# Mutating a minibinder against 3-hydroxylacyl-ACP dehydratase

The target was 3-hydroxylacyl-ACP dehydratase from Comamonadaceae.

Target sequence: MCLLDGVVQAAPEAITCRAASHRLPDHPMRQAGRLGAACGVEYAAQAMALHGAMLAEQRQAPQARMGFLISLRGVKLHVARLDDIAADLTVHASCEADNGDHCVYGFRLSAEGRLLVEGRATVMLDVPVPAPT

Starting binder: LFFSAGEYSDEYFKFMERLMKILQRAEAEHGVNPAEVLNELYFSYDPEDTLRQAQRIIERKIRAQ

Computed backbone of the complex, before any changes:
């Protein structure tokens, strides 16, 4: 399920996306009427995935790079929940290191300039696709 | 994988949904900070291993309170 509503800006090193799905009452990650702020990590992961797909397309790679999330570090949740935020979410992901096999993205979620969620993600690139059964 | 492959994105999304529910429950029931769990987690190729790891981290943090 795609949580992002659009791309605001994309560049070789970074992407900014917009989302309004946090207000959906039937959001699949809502629990007991709440969308917890940790769900901001999924928003960031989708922005990173979109950035990687756009880079592969621009480079005309015959095999799109397959990404696998390895770890999260420096995650900070500045709010408890996202579902009560009236403004759209701004989702920013920036590739801060690329050493061939691994990429480190810094990410932030904000609304009207208020920082909600931040962190860094390490992604392994060129991960083999599991064989079909 | 959450890159450009739709079918793998659906499986990744379901895994993340399960992880987020585990984290929200631990916070609601025991006061465990979701960020502290996420900062210690390693995501393995097998999502069940990752979910078991998350549960072990949560249990350790409950005992440390």
């Amino acid at each position: 399920m795609c949580l992002l509503d659009g791309v605001v800006q994309a560049a070789p090193e970074a992407i900014t996306c917009r989302a309004a799905s946090h207000r959906l009452p039937d959001h699949p990650m809502r629990q007991a009427g709440r969308l917890g702020a940790a769900c901001g990590v999924e928003y960031a992961a989708q922005a990173m995935a979109l950035h990687g797909a756009m880079l592969a397309e621009q480079r005309q790679a015959p095999q799109a790079r397959m990404g696998f999330l390895i770890s999260l570090r420096g995650v900070k949740l500045h709010v408890a929940r996202l579902d009560d935020i009236a403004a759209d979410l701004t989702v920013h992901a920036s590739c801060e290191a690329d050493n061939g096999d691994h990429c480190v993205y810094g990410f932030r979620l904000s609304a009207e300039g208020r920082l909600l969620v931040e962190g860094r993600a390490t992604v392994m690139l060129d991960v083999p696709v599991p064989a079909p059964t | 994988l959450f890159f450009s492959a739709g079918e793998y994105s659906d499986e990744y999304f379901k895994f993340m949904e399960r992880l987020m529910k585990i984290l929200q429950r631990a916070e609601a029931e025991h006061g465990v900070n979701p960020a502290e769990v996420l900062n210690e987690l390693y995501f393995s190729y097998d999502p069940e291993d990752t979910l078991r790891q998350a549960q072990r981290i949560i249990e350790r943090k409950i005992r440390a309170q």

Every structure and every effect on binding described here was computed rather than measured.

## Step 1: Y12W

Y12W, in the binder's first helix, was predicted to boost binding. Tyrosine had rested against target A45, whereas tryptophan hydrogen-bonded to target E42 and packed against L69. Binder F3 also gained a backbone hydrogen bond with target G67. The indole probably suited this site because it offers both an NH for a carboxylate and a broad face for a leucine. This design became the incumbent.

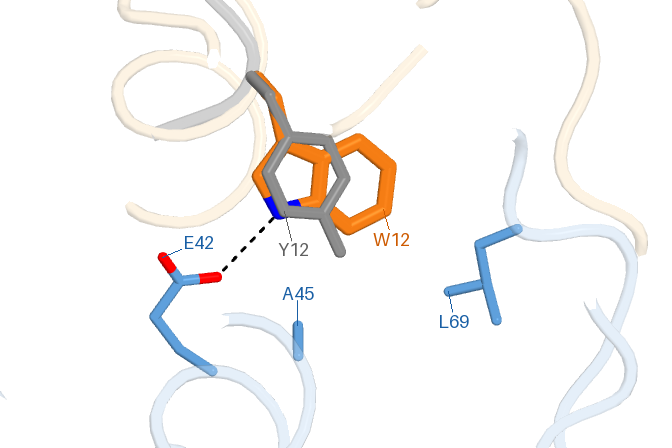
Y12W beside target E42, A45 and L69, with the old side chain in gray, the new one in orange and target residues in blue. The close-ups each come from a single predicted structure, whose polar contacts are dashed; a bond that most other predictions lack is treated as absent in the text.

## Step 2: N39D

With N39D in the second helix, the modelled interaction was essentially unchanged. Aspartate preserved the hydrogen bonds to the backbone of target G74 and V75. It also engaged target R73, as asparagine had in the starting model. The two similarly shaped residues seemed to fill the same role, with no evident benefit from the charge, and the incumbent kept N39.

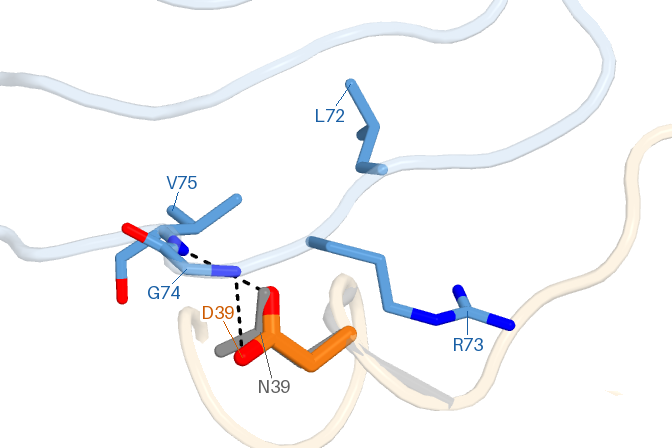
N39D with target L72, R73, G74 and V75.

## Step 3: F3S

The mutation F3S, in the N-terminal loop, underperformed in silico and was dropped. Phenylalanine had contacted target A49, M66, G67 and L125 and formed a backbone hydrogen bond with G67. Serine retained only M66, and neighboring binder F2 lost its packing against target A45, F68 and L69. A very small polar residue may have unsettled the loop as a whole.

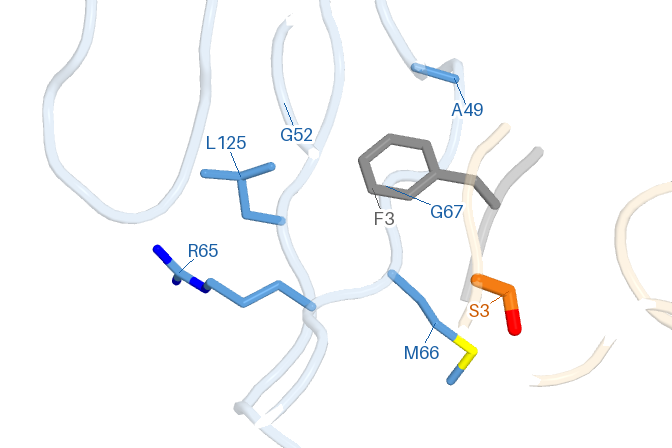
F3S among target A49, G52, R65, M66, G67 and L125.

## Step 4: A35I

A35I, in the second helix, was predicted to diminish binding, so alanine stayed. It had sat against target V75 and L77, and isoleucine touched both while also reaching K76. Wider contact does not guarantee a better fit: the helix probably lay too close to the target here to accommodate a bulky, branched side chain comfortably.

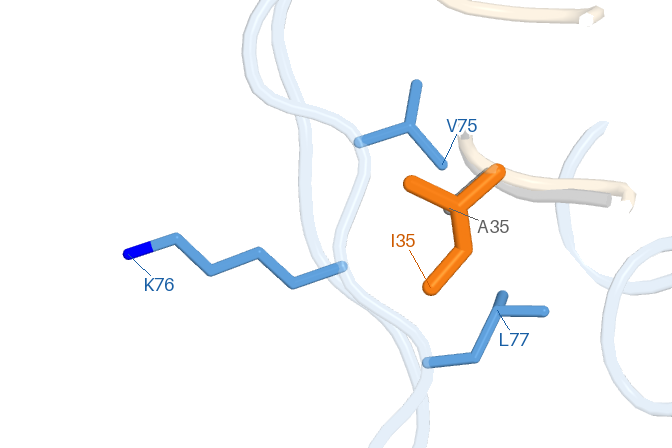
A35I next to target V75, K76 and L77.

## Step 5: F3Y/D10E

Together, the loop mutations F3Y/D10E made little difference to predicted binding. Tyrosine kept most of phenylalanine's contacts, including the backbone bond to target G67, and exchanged target L125 for G52 and R65. Binder D10 had only grazed target M1, and glutamate found no lasting partner. Both changes were chemically conservative, and neither was carried forward.

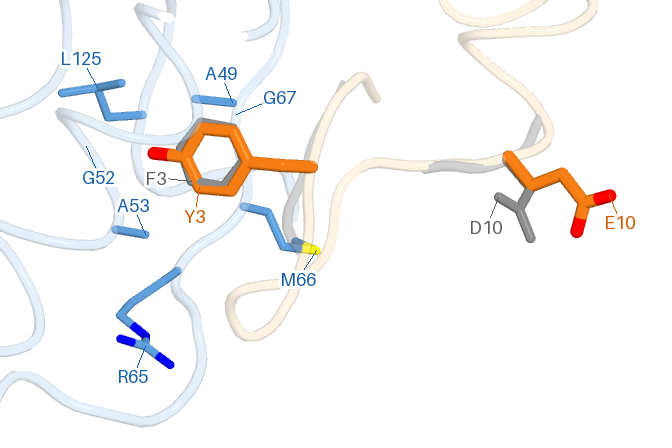
F3Y/D10E, with target A49, G52, A53, R65, M66, G67 and L125.

## Step 6: E17F/P34I

The modelled interaction got weaker with E17F/P34I, one mutation in each helix, and the pair was discarded. Binder E17 had lain along target P28 and M29, but phenylalanine met Q31 instead. Isoleucine kept proline's contact with target L77. Elsewhere, binder Y8, M16 and M20 lost contact with target A49, E42 and C39, respectively. This suggested a shift of the first helix, though neither mutation could be blamed alone.

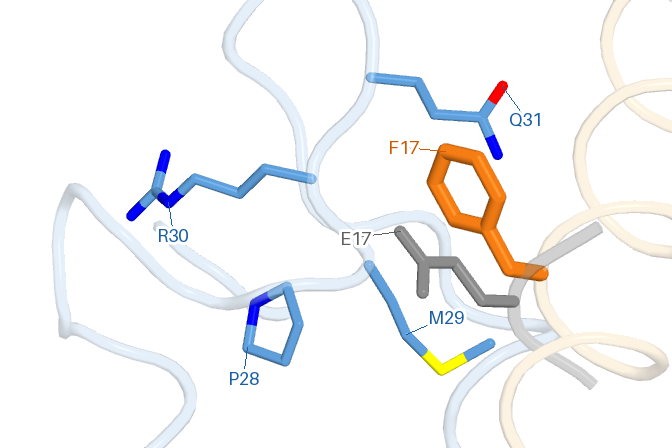
E17F near target P28, M29, R30 and Q31.

## Step 7: L1Q

A binder carrying L1Q at its N-terminus was predicted to bind more tightly and became the incumbent. Glutamine lay against target M66 and F68 just as leucine had, while binder F3 lost its contact with M66. A polar side chain may be more comfortable at a chain end, but the contacts did not explain the gain.

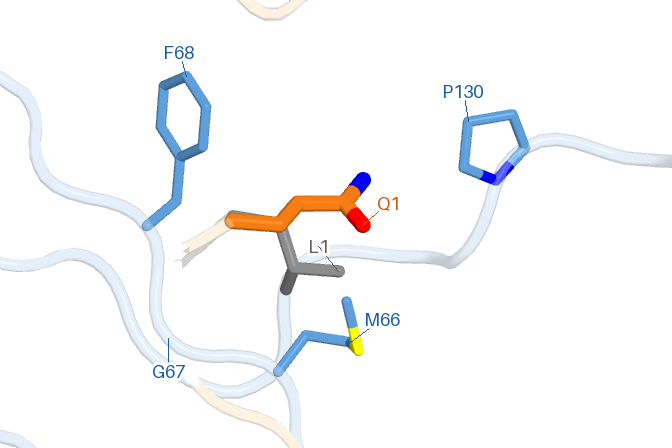
L1Q with target M66, G67, F68 and P130.

## Step 8: Y8E/E17V

Y8E/E17V outperformed the incumbent in silico and replaced it. In the N-terminal loop, Y8 had touched target Q46 and A49, whereas glutamate made no persistent contact. In the first helix, valine preserved the packing against target P28 and M29, a nonpolar patch that plausibly suited it better than it did glutamate.

The surroundings also rearranged. Binder M20 gained target M29, binder F3 took over target A45 from F2, and both phenylalanines lost their backbone bonds to target G67. Either mutation, or both, could have supplied the benefit.

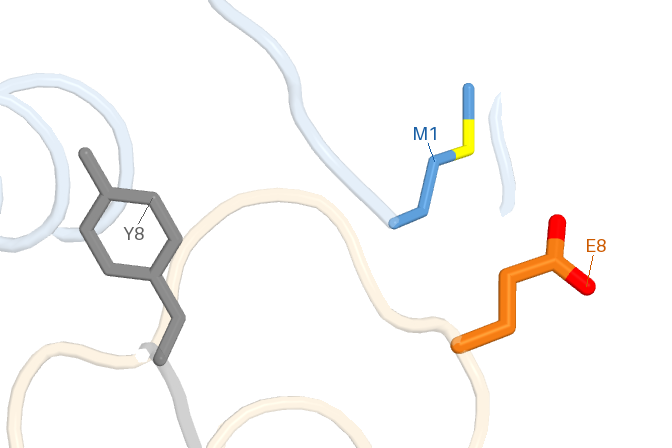
Y8E and target M1, with the old binder laid onto the new pose.

## Step 9: Y45K

Predicted binding held steady with Y45K, in the loop after the second helix. Lysine leaned on target F68 as tyrosine had, presumably through its methylene groups, so this contact did not seem to require a ring. Binder K21 picked up target Q31, and binder F3 lost target A45. The incumbent was retained.

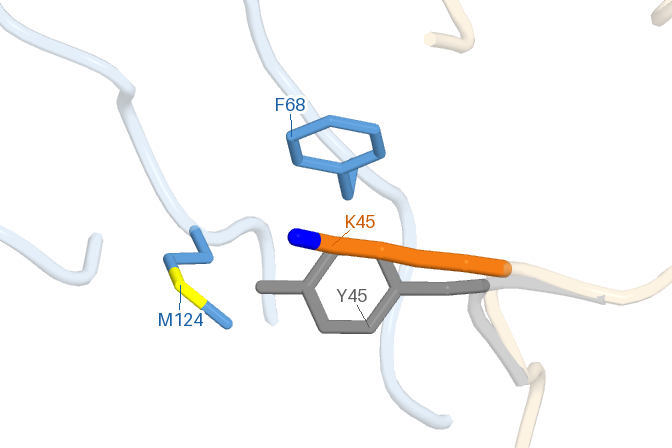
Y45K beside target F68 and M124.

## Step 10: E7I

E7I, in the N-terminal loop, performed on a par with the incumbent in silico and was not adopted. Glutamate had lacked a stable partner, while isoleucine reached target A49 and A53. Binder E8 now touched target Q46 but also approached the like-charged E42, and binder F3 lost target A45. These costs may have offset the new hydrophobic packing.

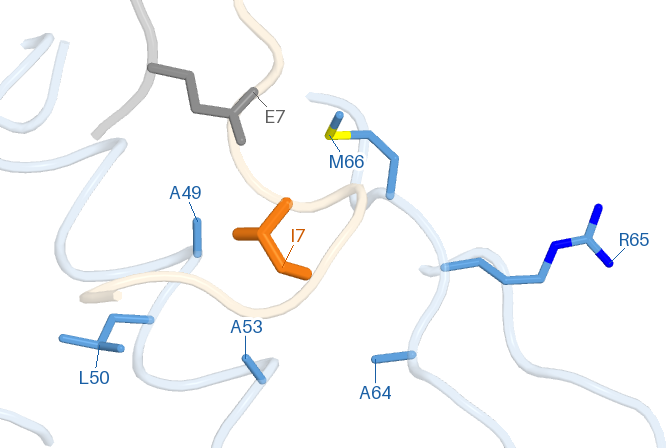
E7I among target A49, L50, A53, A64, R65 and M66, with the old binder superimposed on the new pose.

## Step 11: E7Q/A35L

The E7Q/A35L variant was predicted to bind more weakly and was set aside. Glutamine gave loop position 7 a contact with target F68, and leucine occupied alanine's place against target V75 and L77. Binder Q24 moved a hydrogen bond from the backbone of target M29 to that of Q31 and stopped packing against G36. Crowding at position 35 would agree with step 4, although A35L was not tested alone.

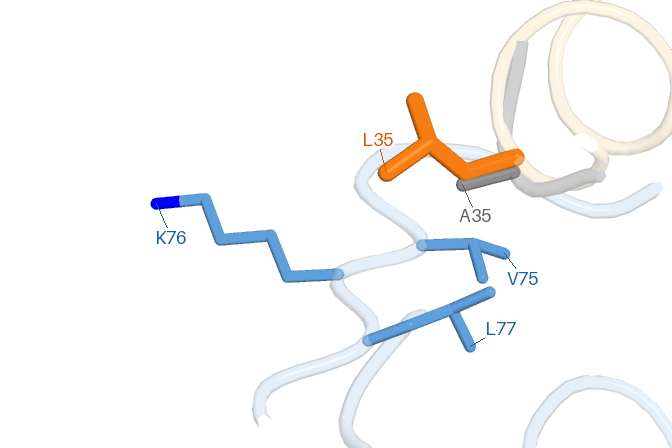
A35L alongside target V75, K76 and L77.

## Step 12: F2V/Y42F

F2V/Y42F, in two separate loops, left the modelled interaction about as strong as before. Binder F2 had nestled among target G67, F68, L69 and V123, but valine merely brushed G67. Removing the hydroxyl at position 42 cost the hydrogen bond to target R73, and the ring settled against S71. Smaller shifts involved binder F3, E8, K21 and Q24, but did not explain why these losses were tolerated. Neither mutation was kept.

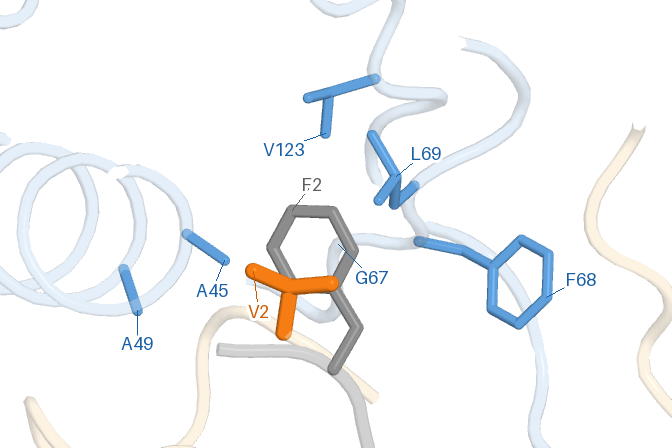
F2V with target A45, A49, G67, F68, L69 and V123.

## Step 13: R25L/Y45M

No clear change in predicted binding followed R25L/Y45M, and the incumbent stood. Position 25, in the first helix, only skimmed target Q31 as either arginine or leucine. Methionine, flexible and nonpolar, took over tyrosine's contact with target F68. Binder K21 gained target Q31, while binder F3 lost target A45 and binder Y42 lost its hydrogen bond to target R73, which again appeared dispensable.

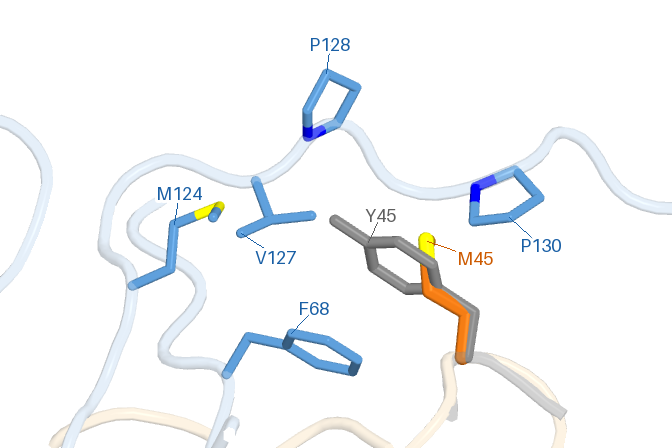
Y45M near target F68, M124, V127, P128 and P130.

## Step 14: Y45F

Y45F roughly matched the incumbent in silico and was not retained. Phenylalanine stayed against target F68 and added V127, while binder F3 lost target A45. With tyrosine, lysine, methionine and phenylalanine all faring alike, this loop position seemed to accept varied side chains that offered some hydrocarbon surface.

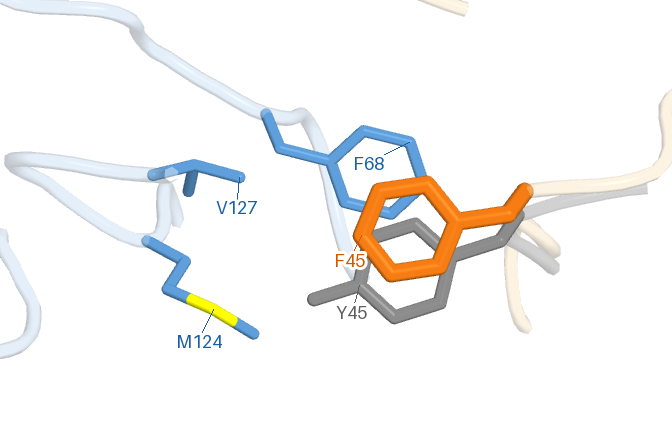
Y45F beside target F68, M124 and V127.

## Step 15: F3I

The loop mutation F3I had little effect on predicted binding, and phenylalanine remained. Its ring had contacted target A45, M48, A49 and V123, whereas isoleucine touched only M66. Binder F2 moved onto target A45, which may have offered partial compensation.

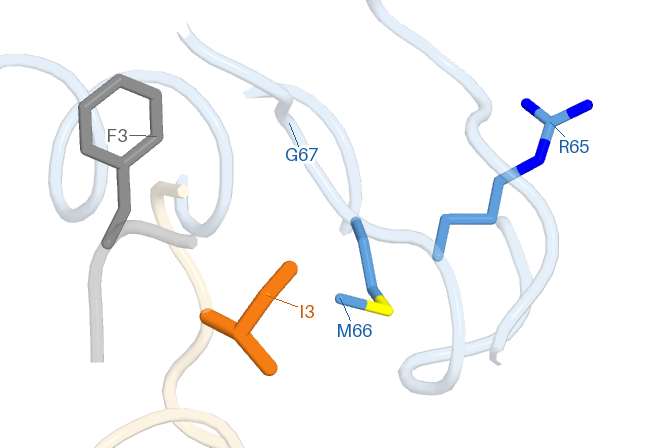
F3I with target R65, M66 and G67, the old binder overlaid on the new pose.

## Step 16: F3H

With F3H, the modelled interaction was neither clearly stronger nor weaker, so the incumbent stayed. Histidine also exchanged the phenylalanine's nonpolar patch for target M66 alone, this time without a gain elsewhere. Serine had shown that same lone contact in step 3 and underperformed. Its smaller size or the earlier sequence background may have mattered, since the contacts at position 3 did not distinguish these cases.

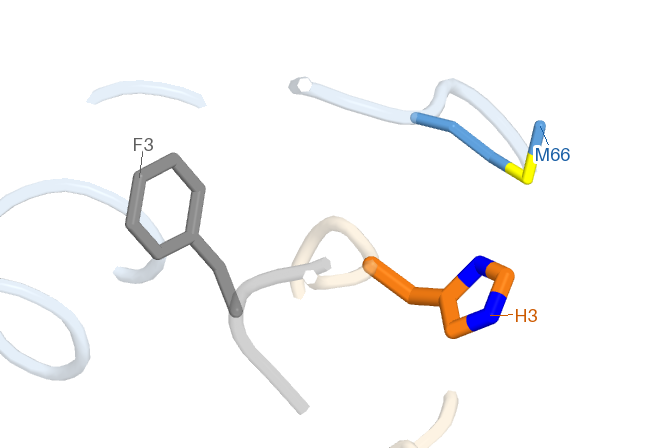
F3H and target M66, with the old binder placed on the new pose.

## Step 17: L41F

L41F, in the loop following the second helix, was about neutral in silico and was not carried forward. Leucine had made only glancing contact with target I70, S71, L72 and R73. Phenylalanine hydrogen-bonded to R73 through its backbone, but its ring found no packing partner, which may explain the lack of benefit. Binder F2 regained its backbone bond with target G67, and binder F3 lost target A45.

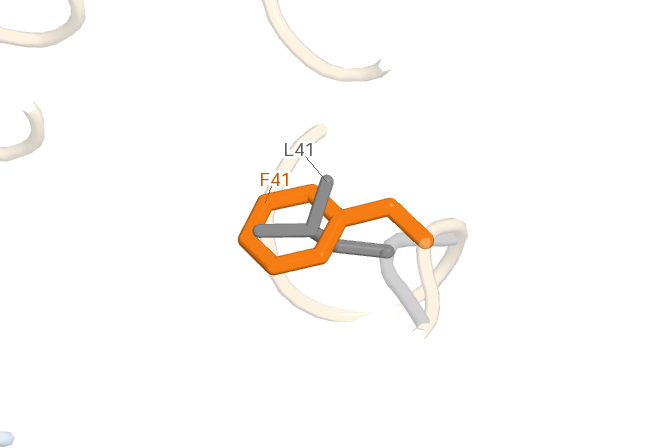
L41F, with no target residue near enough to be drawn.

## The final design

The best design was the incumbent from step 8, carrying L1Q/Y8E/Y12W/E17V. It was predicted to bind far more tightly than the starting binder, and its interface was modelled with confidence.

Final binder: QFFSAGEESDEWFKFMVRLMKILQRAEAEHGVNPAEVLNELYFSYDPEDTLRQAQRIIERKIRAQ

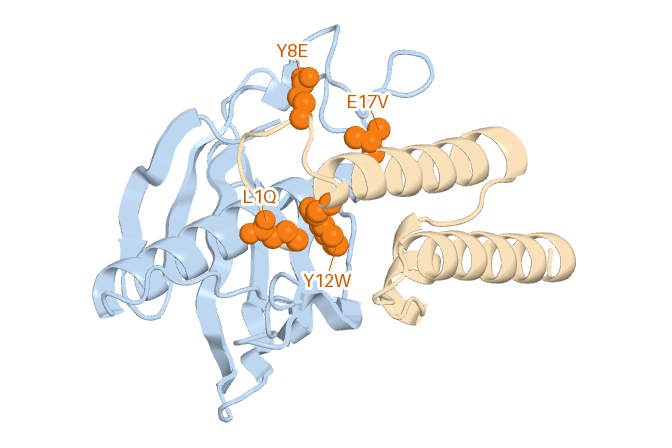
The final complex, with the target in pale blue, the binder in pale orange and the side chains that differ from the start as orange spheres.

## What this target wants from a binder

On the first helix, the predictions favored tryptophan at position 12, pairing a hydrogen bond to target E42 with packing against L69. Nonpolar binder residues F13, M16, V17 and M20 covered the surface around target P28, M29, A38 and E42, and the amide of binder Q24 bonded to the target backbone. V17 was favored in combination with E8, and glutamine was preferred to leucine at position 1.

On the second helix, the models favored a small residue at position 35, facing target V75 and L77, and accepted either asparagine or aspartate at 39 for bonds to the target backbone. Binder L38 and F43 supplied hydrophobic packing along the target strand from L69 to L72, with F43 also pairing its backbone with target I70. Like F13, M16, M20 and Q24, they were never mutated, so their roles rested on modelled contacts alone.

In the loops, binder F2 and F3 covered nonpolar surface around target A49, L69 and V123, yet tolerated several replacements. Positions 25, 41, 42 and 45 were also permissive. The predictions argued against serine at position 3, bulky residues at 35 and the E17F/P34I pair, and extra hydrophobic contact at position 7 or 45 brought no computed gain.